# Antibody Fv variants against a GIY-YIG domain-containing protein

The target is a GIY-YIG domain-containing protein from Alphaproteobacteria.

Target sequence: MVSKSERKAAVAAWQEVPKAAGVYALRCAASGEVWVGSAPDLATIENRVLFTLRQGGNPHRSLQAAWDAHGADGVVFERLEELDPETPGVARARALKDMAARWRERLSAVAI

Starting Fv: VH: QVQLQESGPGLVKPSQTLSLTCSFSGFSLSTRGVAVGWIRQPSGKGLEWLAHISSSDGKFYNPSLKSRLTISKDTSKNQVSLKITSVTAADTAVYFCAHLKMFYLNFDYWGQGTLVTVSS VL: DIQMTQSTSSLSASVGDRVTITCRASQSINNQLNWYQQKPGKAVKLLIYYASILQSGVPSRFSGSGSGTDYTLTISSLQQEDFATYFCQQGYGTRLTFGQGTKLEIK

Every structure and every effect on binding described here is predicted by computation, not measured.

## Light-chain CDR-L1 and CDR-L2

Trial 1 changes light-chain Gln32 to Leu in CDR-L1 (numbering is sequential along each chain). The starting Fv cannot be placed reliably on the target, so Gln32 has no assignable contacts. Predicted affinity is lower with Leu. The variant's placement is also uncertain, leaving no structural explanation, and the starting design remains the current lead.

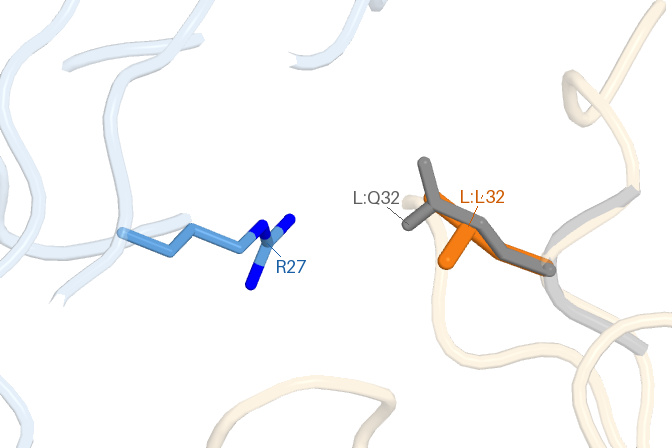
Light-chain Gln32 to Leu near target Arg27, with the old binder laid onto the new pose, the old side chain gray, the new one orange and the target blue. Throughout, dashed lines are the polar contacts of just the one model drawn; some don't hold up in repeat predictions, and the text doesn't count them.

Trial 2 edits the same unplaced design in CDR-L2, changing light-chain Ser52 to Ile. This is predicted to improve binding, and the variant becomes the current lead. The Fv now takes a defined position, in which Ile52 just grazes target Arg106. So slight a contact does not explain the gain by itself.

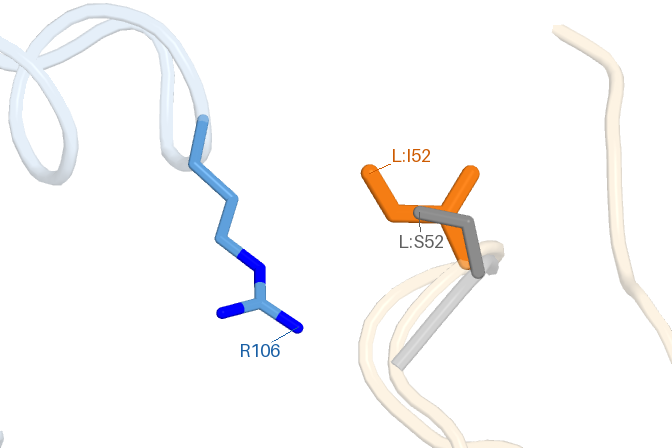
Light-chain Ser52 to Ile, with target Arg106.

## CDR-H3 and the light chain at the target's strands

Trial 3 changes heavy-chain Phe103 to Asp. This CDR-H3 residue lies against target Ala25, Leu26, Arg27, Val76 and Glu78, and its backbone hydrogen-bonds to Arg27. Predicted affinity is far lower, so Phe stays. With Asp, the Fv no longer has a reliable placement. The ring probably anchors the loop on these strands, where a short carboxylate would cover little surface and bring negative charge toward Glu78.

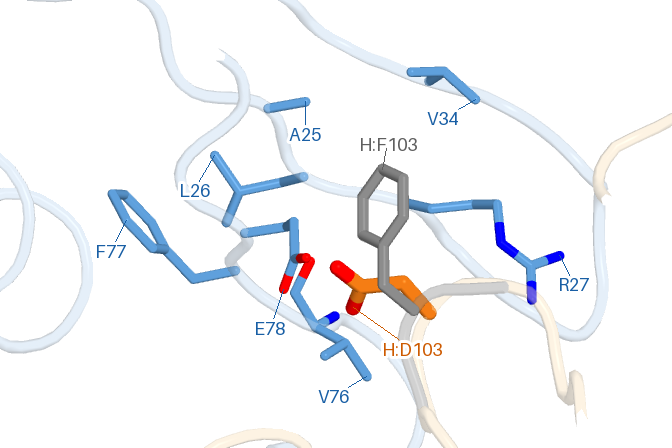
Heavy-chain Phe103 to Asp, laid onto the earlier pose, with target Ala25, Leu26, Arg27, Val76 and Glu78.

Trial 4 changes the neighboring heavy-chain Tyr104 to Trp. Tyr makes only glancing contact with target Arg27, Glu78, Leu80 and Trp103. Predicted affinity is higher, and the edit joins light-chain Ile52 in the current lead. Trp104 rests against target Leu80 and Leu107, hydrogen-bonds to Glu78, and makes a backbone hydrogen bond to Arg27. The larger indole seems to reach nonpolar surface that Tyr only approaches, while still offering a hydrogen-bond donor.

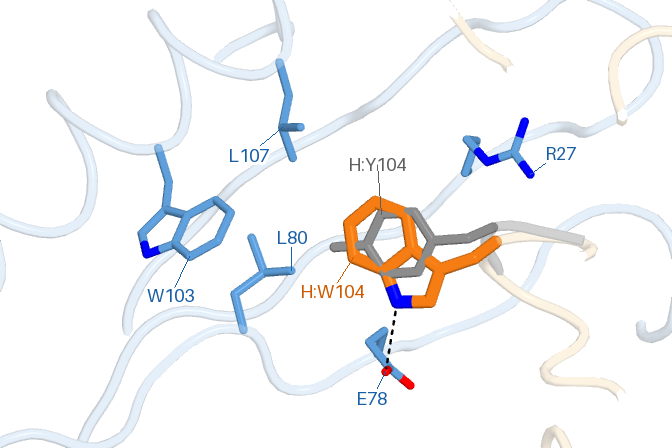
Heavy-chain Tyr104 to Trp, with target Arg27, Glu78, Leu80, Trp103 and Leu107.

In trial 5 the edit is light-chain Gly91 to Leu, at a CDR-L3 position that brushes target Ala29. Predicted affinity is about the same, and Gly is kept. Leu91 only skims target Arg27. Elsewhere, heavy-chain Met102 gains a backbone hydrogen bond to that arginine, and light-chain Ile52 and Ile53 settle against target Arg106 and Trp103, respectively. These added contacts bring no clear predicted benefit.

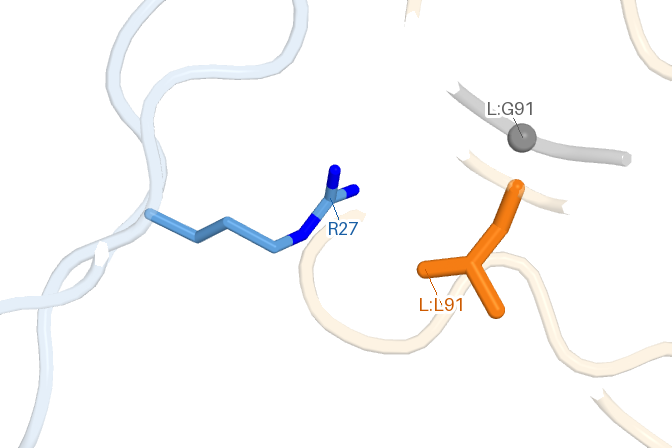
Light-chain Gly91 to Leu, with target Arg27.

Trial 6 changes light-chain Gln32 to Trp. In the current lead, Gln32 lies against target Arg27 and hydrogen-bonds to it. The edit is predicted to improve binding greatly and is carried forward. Trp32 gives up the hydrogen bond but covers both Arg27 and target Val34. Heavy-chain Arg32 gains a hydrogen bond to target Asn47. Light-chain Tyr50 now contacts target Arg106 and hydrogen-bonds to its backbone, while light-chain Ile53 loses contact with that residue.

A broad aromatic face suits an arginine with a valine beside it, which may explain the gain. Leu did not help here, suggesting that nonpolar character alone is not enough, although that edit was made in the starting design.

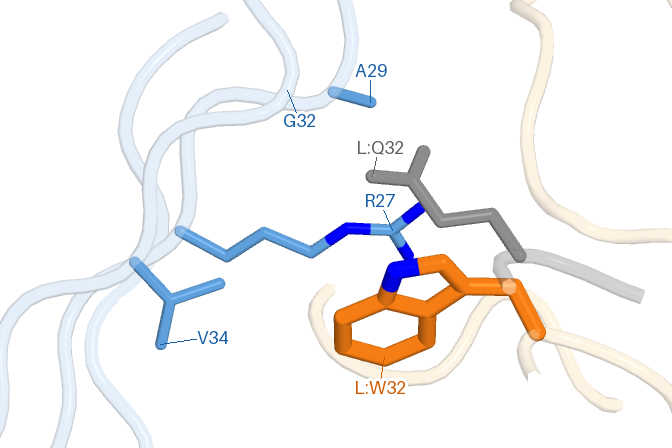
Light-chain Gln32 to Trp, with target Arg27, Ala29, Gly32 and Val34.

Trial 7 changes heavy-chain Lys101 to Asp in CDR-H3, where Lys forms a salt bridge with target Glu78. The variant has far lower predicted affinity and is set aside. Asp101 sits close to Glu78, so the likely cause is that an attraction has become a repulsion between carboxylates.

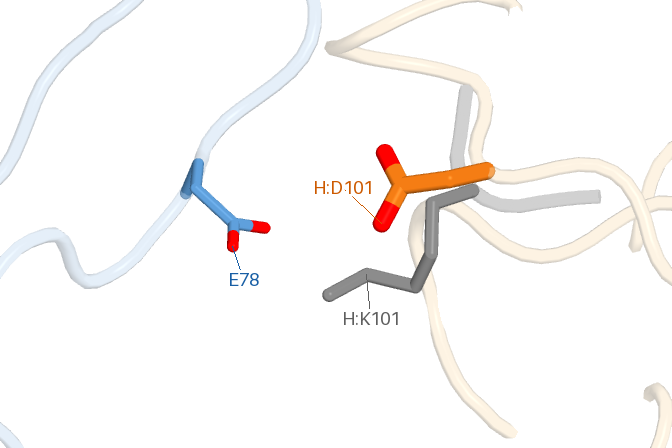
Heavy-chain Lys101 to Asp, with target Glu78.

Trial 8 takes light-chain Trp32 to Lys, replacing the ring that covers target Arg27 and Val34. This is predicted to impair binding severely, and Trp stays. Lys32 touches target Arg27 and Gly32 and hydrogen-bonds to the Gly32 backbone, but it misses Val34. Light-chain Tyr50 trades its contacts with target Arg106 for a hydrogen bond to the backbone of target Leu107, and light-chain Ile53 returns to Arg106. Heavy-chain Arg32 loses its bond to target Asn47. The missing aromatic surface is the probable cost, perhaps compounded by positive charge beside Arg27.

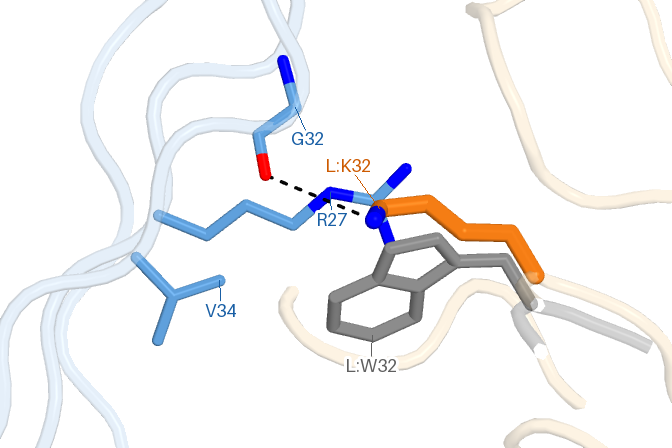
Light-chain Trp32 to Lys, with target Arg27, Gly32 and Val34.

## The target's Asp73 loop and neighboring strands

Trial 9 changes heavy-chain Ser54 to Tyr in CDR-H2, where Ser hydrogen-bonds to target Asp73. Predicted affinity hardly moves, so the current lead stands. Tyr54 leans on Asp73 without that hydrogen bond, and the backbone of heavy-chain Gly58 loses its own bond to Asp73. The new packing may offset these losses, or the bonds may be worth little.

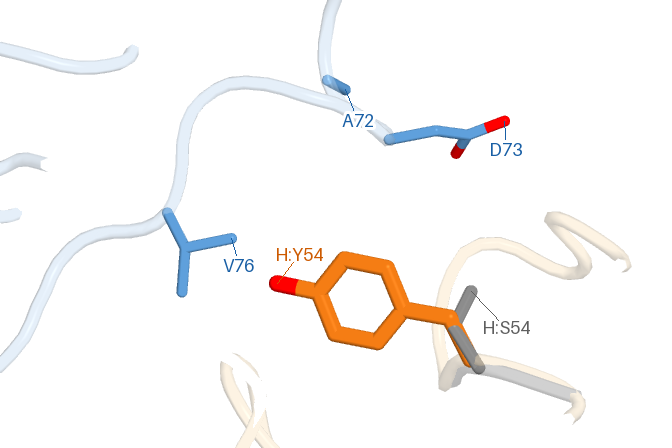
Heavy-chain Ser54 to Tyr, with target Ala72, Asp73 and Val76.

Trial 10, heavy-chain Phe103 to Tyr, adds a hydroxyl to the ring seated on target Ala25, Leu26, Arg27, Val76 and Glu78. Predicted affinity is far lower, and Phe is retained. Tyr touches the same residues and keeps the backbone hydrogen bond to Arg27, so the contacts do not account for the result. One possibility is that the hydroxyl is buried without a partner to replace the water it sheds.

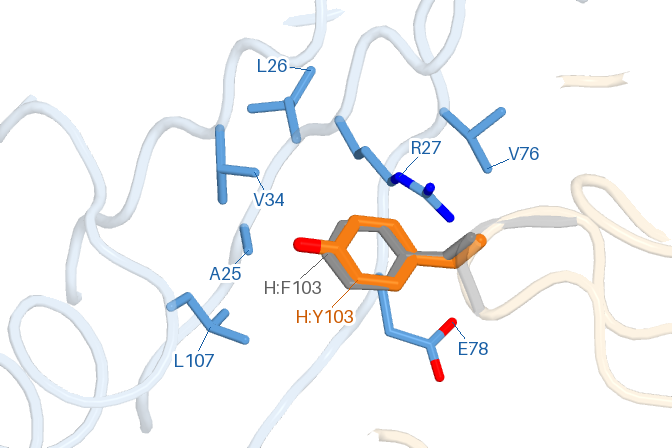
Heavy-chain Phe103 to Tyr, with target Ala25, Leu26, Arg27, Val76 and Glu78.

Trial 11 changes heavy-chain Ser56 to Glu. This CDR-H2 serine also hydrogen-bonds to target Asp73. The edit is predicted to impair binding greatly and is dropped. Glu56 finds no stable contact and the Fv shifts on the target. Heavy-chain Ser54 and Gly58 lose their hydrogen bonds to Asp73, and heavy-chain Arg32 loses its bond to target Asn47. A longer, negative side chain plausibly pushes the loop away from the aspartate.

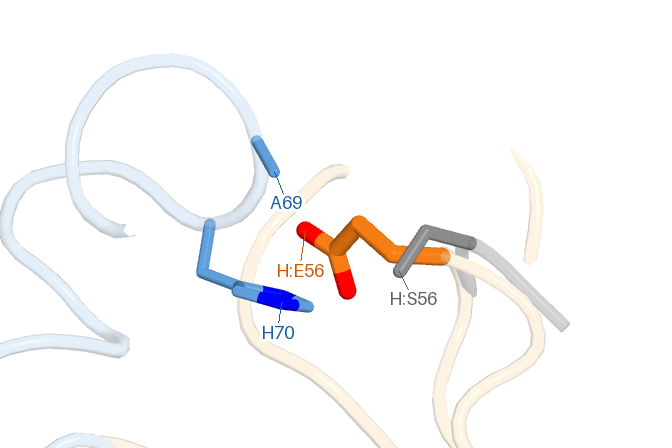
Heavy-chain Ser56 to Glu, with the old binder laid onto the new pose beside target Ala69 and His70.

In trial 12 the edit is heavy-chain Leu105 to Tyr, at a CDR-H3 position in faint contact with target Arg27 and Ala29. The variants are about level in predicted affinity, and Leu stays. Tyr105 touches the same residues just as lightly, which suggests a position at the margin of the interface.

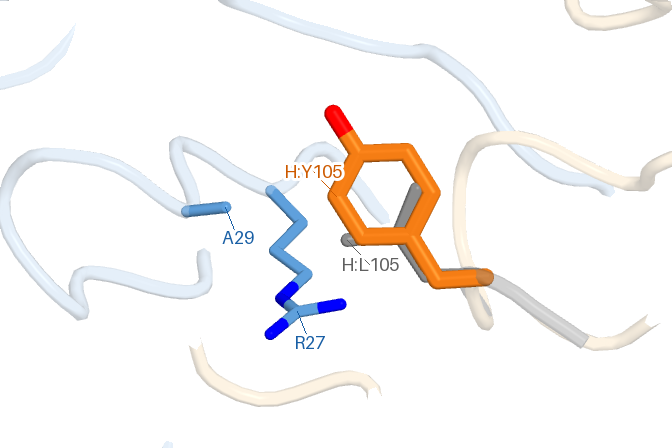
Heavy-chain Leu105 to Tyr, with target Arg27 and Ala29.

Trial 13 changes light-chain Trp32 to Asp, at the contact with target Arg27 and Val34. Predicted affinity is much lower, so the current lead keeps Trp. Asp32 forms a salt bridge with Arg27, but the packing on Arg27 and Val34 is gone. Light-chain Gly91 also loses its backbone hydrogen bond to Arg27, and light-chain Tyr50 loses its contacts with target Arg106. Since both charges fare poorly here, aromatic coverage seems to matter more than charge pairing.

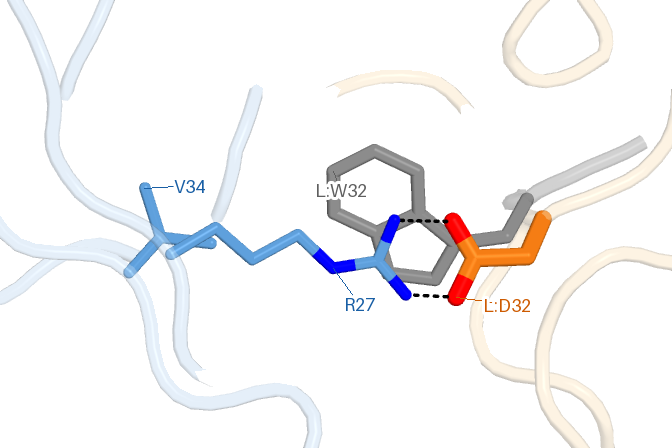
Light-chain Trp32 to Asp, with target Arg27 and Val34.

## Heavy-chain CDR-H2 and CDR-H3

Trial 14 changes heavy-chain Phe60 to Arg, where the ring rests against target Asp73. There is little change in predicted affinity, and the edit is not adopted. Despite its complementary charge, Arg60 makes no lasting contact with the target. The Phe60 contact therefore appears to contribute little.

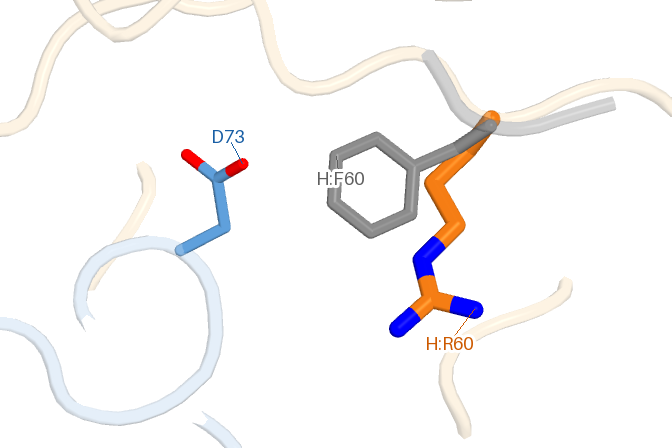
Heavy-chain Phe60 to Arg, with target Asp73.

Trial 15, heavy-chain Ser54 to Leu, replaces a hydroxyl that hydrogen-bonds to target Asp73. Predicted affinity is essentially unchanged, and Ser remains. Leu54 lies against Asp73, while heavy-chain Gly58 and Phe60 lose their contacts with it. As with Tyr, packing at this position seems an even exchange for the polar contacts.

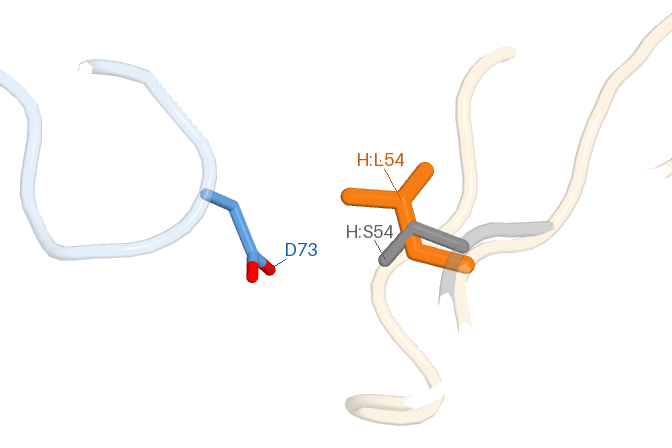
Heavy-chain Ser54 to Leu, with target Asp73.

Trial 16 changes heavy-chain Phe103 to Val, on the patch formed by target Ala25, Leu26, Arg27, Val76 and Glu78. The edit is predicted to impair binding sharply and is not kept. The variant cannot be placed with confidence. Val is nonpolar but probably too short to fill the space the ring occupies. Taken with Asp and Tyr, this points to a site that needs both the size of Phe and its lack of polar groups.

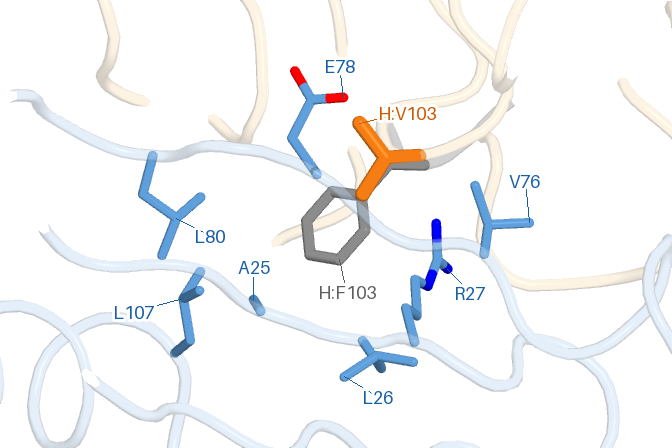
Heavy-chain Phe103 to Val, laid onto the earlier pose, with target Ala25, Leu26, Arg27, Val76 and Glu78.

Trial 17 changes heavy-chain Ser54 to Arg, again at the hydrogen bond to target Asp73. Predicted affinity stays about where it was, and the current lead is unchanged. Arg54 lies along Asp73, forms a salt bridge with it and hydrogen-bonds to its backbone. Heavy-chain Gly58 and Phe60 lose their contacts with Asp73, and heavy-chain Phe103 exchanges contact with target Val76 for Leu107. Gains and losses may cancel, or a salt bridge on this loop may be too exposed to water to add much.

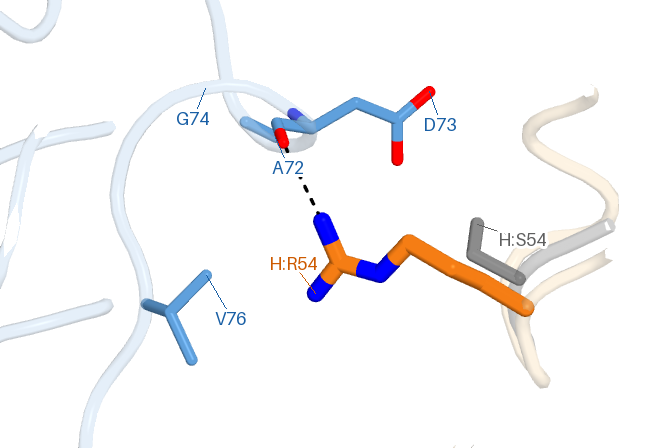
Heavy-chain Ser54 to Arg, with target Ala72, Asp73, Gly74 and Val76.

## The whole interface

The best design of the series is the trial 6 variant, which combines light-chain Ser52 to Ile, heavy-chain Tyr104 to Trp and light-chain Gln32 to Trp. Its predicted affinity is far higher than that of the start, and its interface is modelled with confidence.

Final Fv: VH: QVQLQESGPGLVKPSQTLSLTCSFSGFSLSTRGVAVGWIRQPSGKGLEWLAHISSSDGKFYNPSLKSRLTISKDTSKNQVSLKITSVTAADTAVYFCAHLKMFWLNFDYWGQGTLVTVSS VL: DIQMTQSTSSLSASVGDRVTITCRASQSINNWLNWYQQKPGKAVKLLIYYAIILQSGVPSRFSGSGSGTDYTLTISSLQQEDFATYFCQQGYGTRLTFGQGTKLEIK

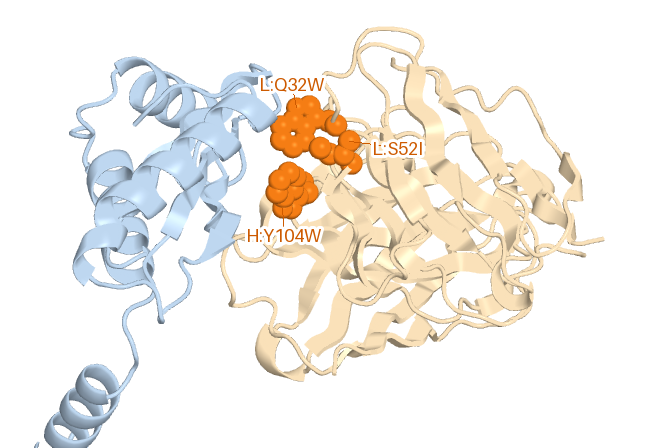
The final complex, with the target pale blue, the binder pale orange and the side chains that differ from the start as orange spheres.

The predictions favor a binder that covers the target's strands around Arg27 and Glu78 with aromatic side chains. Heavy-chain position 103 calls for Phe, with Asp, Val and even Tyr all far behind. Trp is preferred at heavy-chain 104, where it reaches target Leu80 and Leu107 and hydrogen-bonds to Glu78, and at light-chain 32, where it spans target Arg27 and Val34. Heavy-chain Lys101 supplies a positive partner for Glu78.

Around this core, heavy-chain Arg32 meets the target helix bearing Glu46, Asn47 and Leu50, while light-chain Tyr50 and Ile53 meet the one bearing Trp103, Arg106 and Leu107. No edit tests those binder residues directly. Ile is favored over Ser at light-chain 52, although it is not among the final contacts. Heavy-chain 54, 60 and 105 and light-chain 91 tolerate the replacements tried, with no predicted gain.

The predictions favor keeping the small, polar Ser at heavy-chain 56 and avoiding acidic residues there and at heavy-chain 101, which face target Asp73 and Glu78. They also weigh against trading light-chain Trp32 for either charge, even when the trade offers a salt bridge.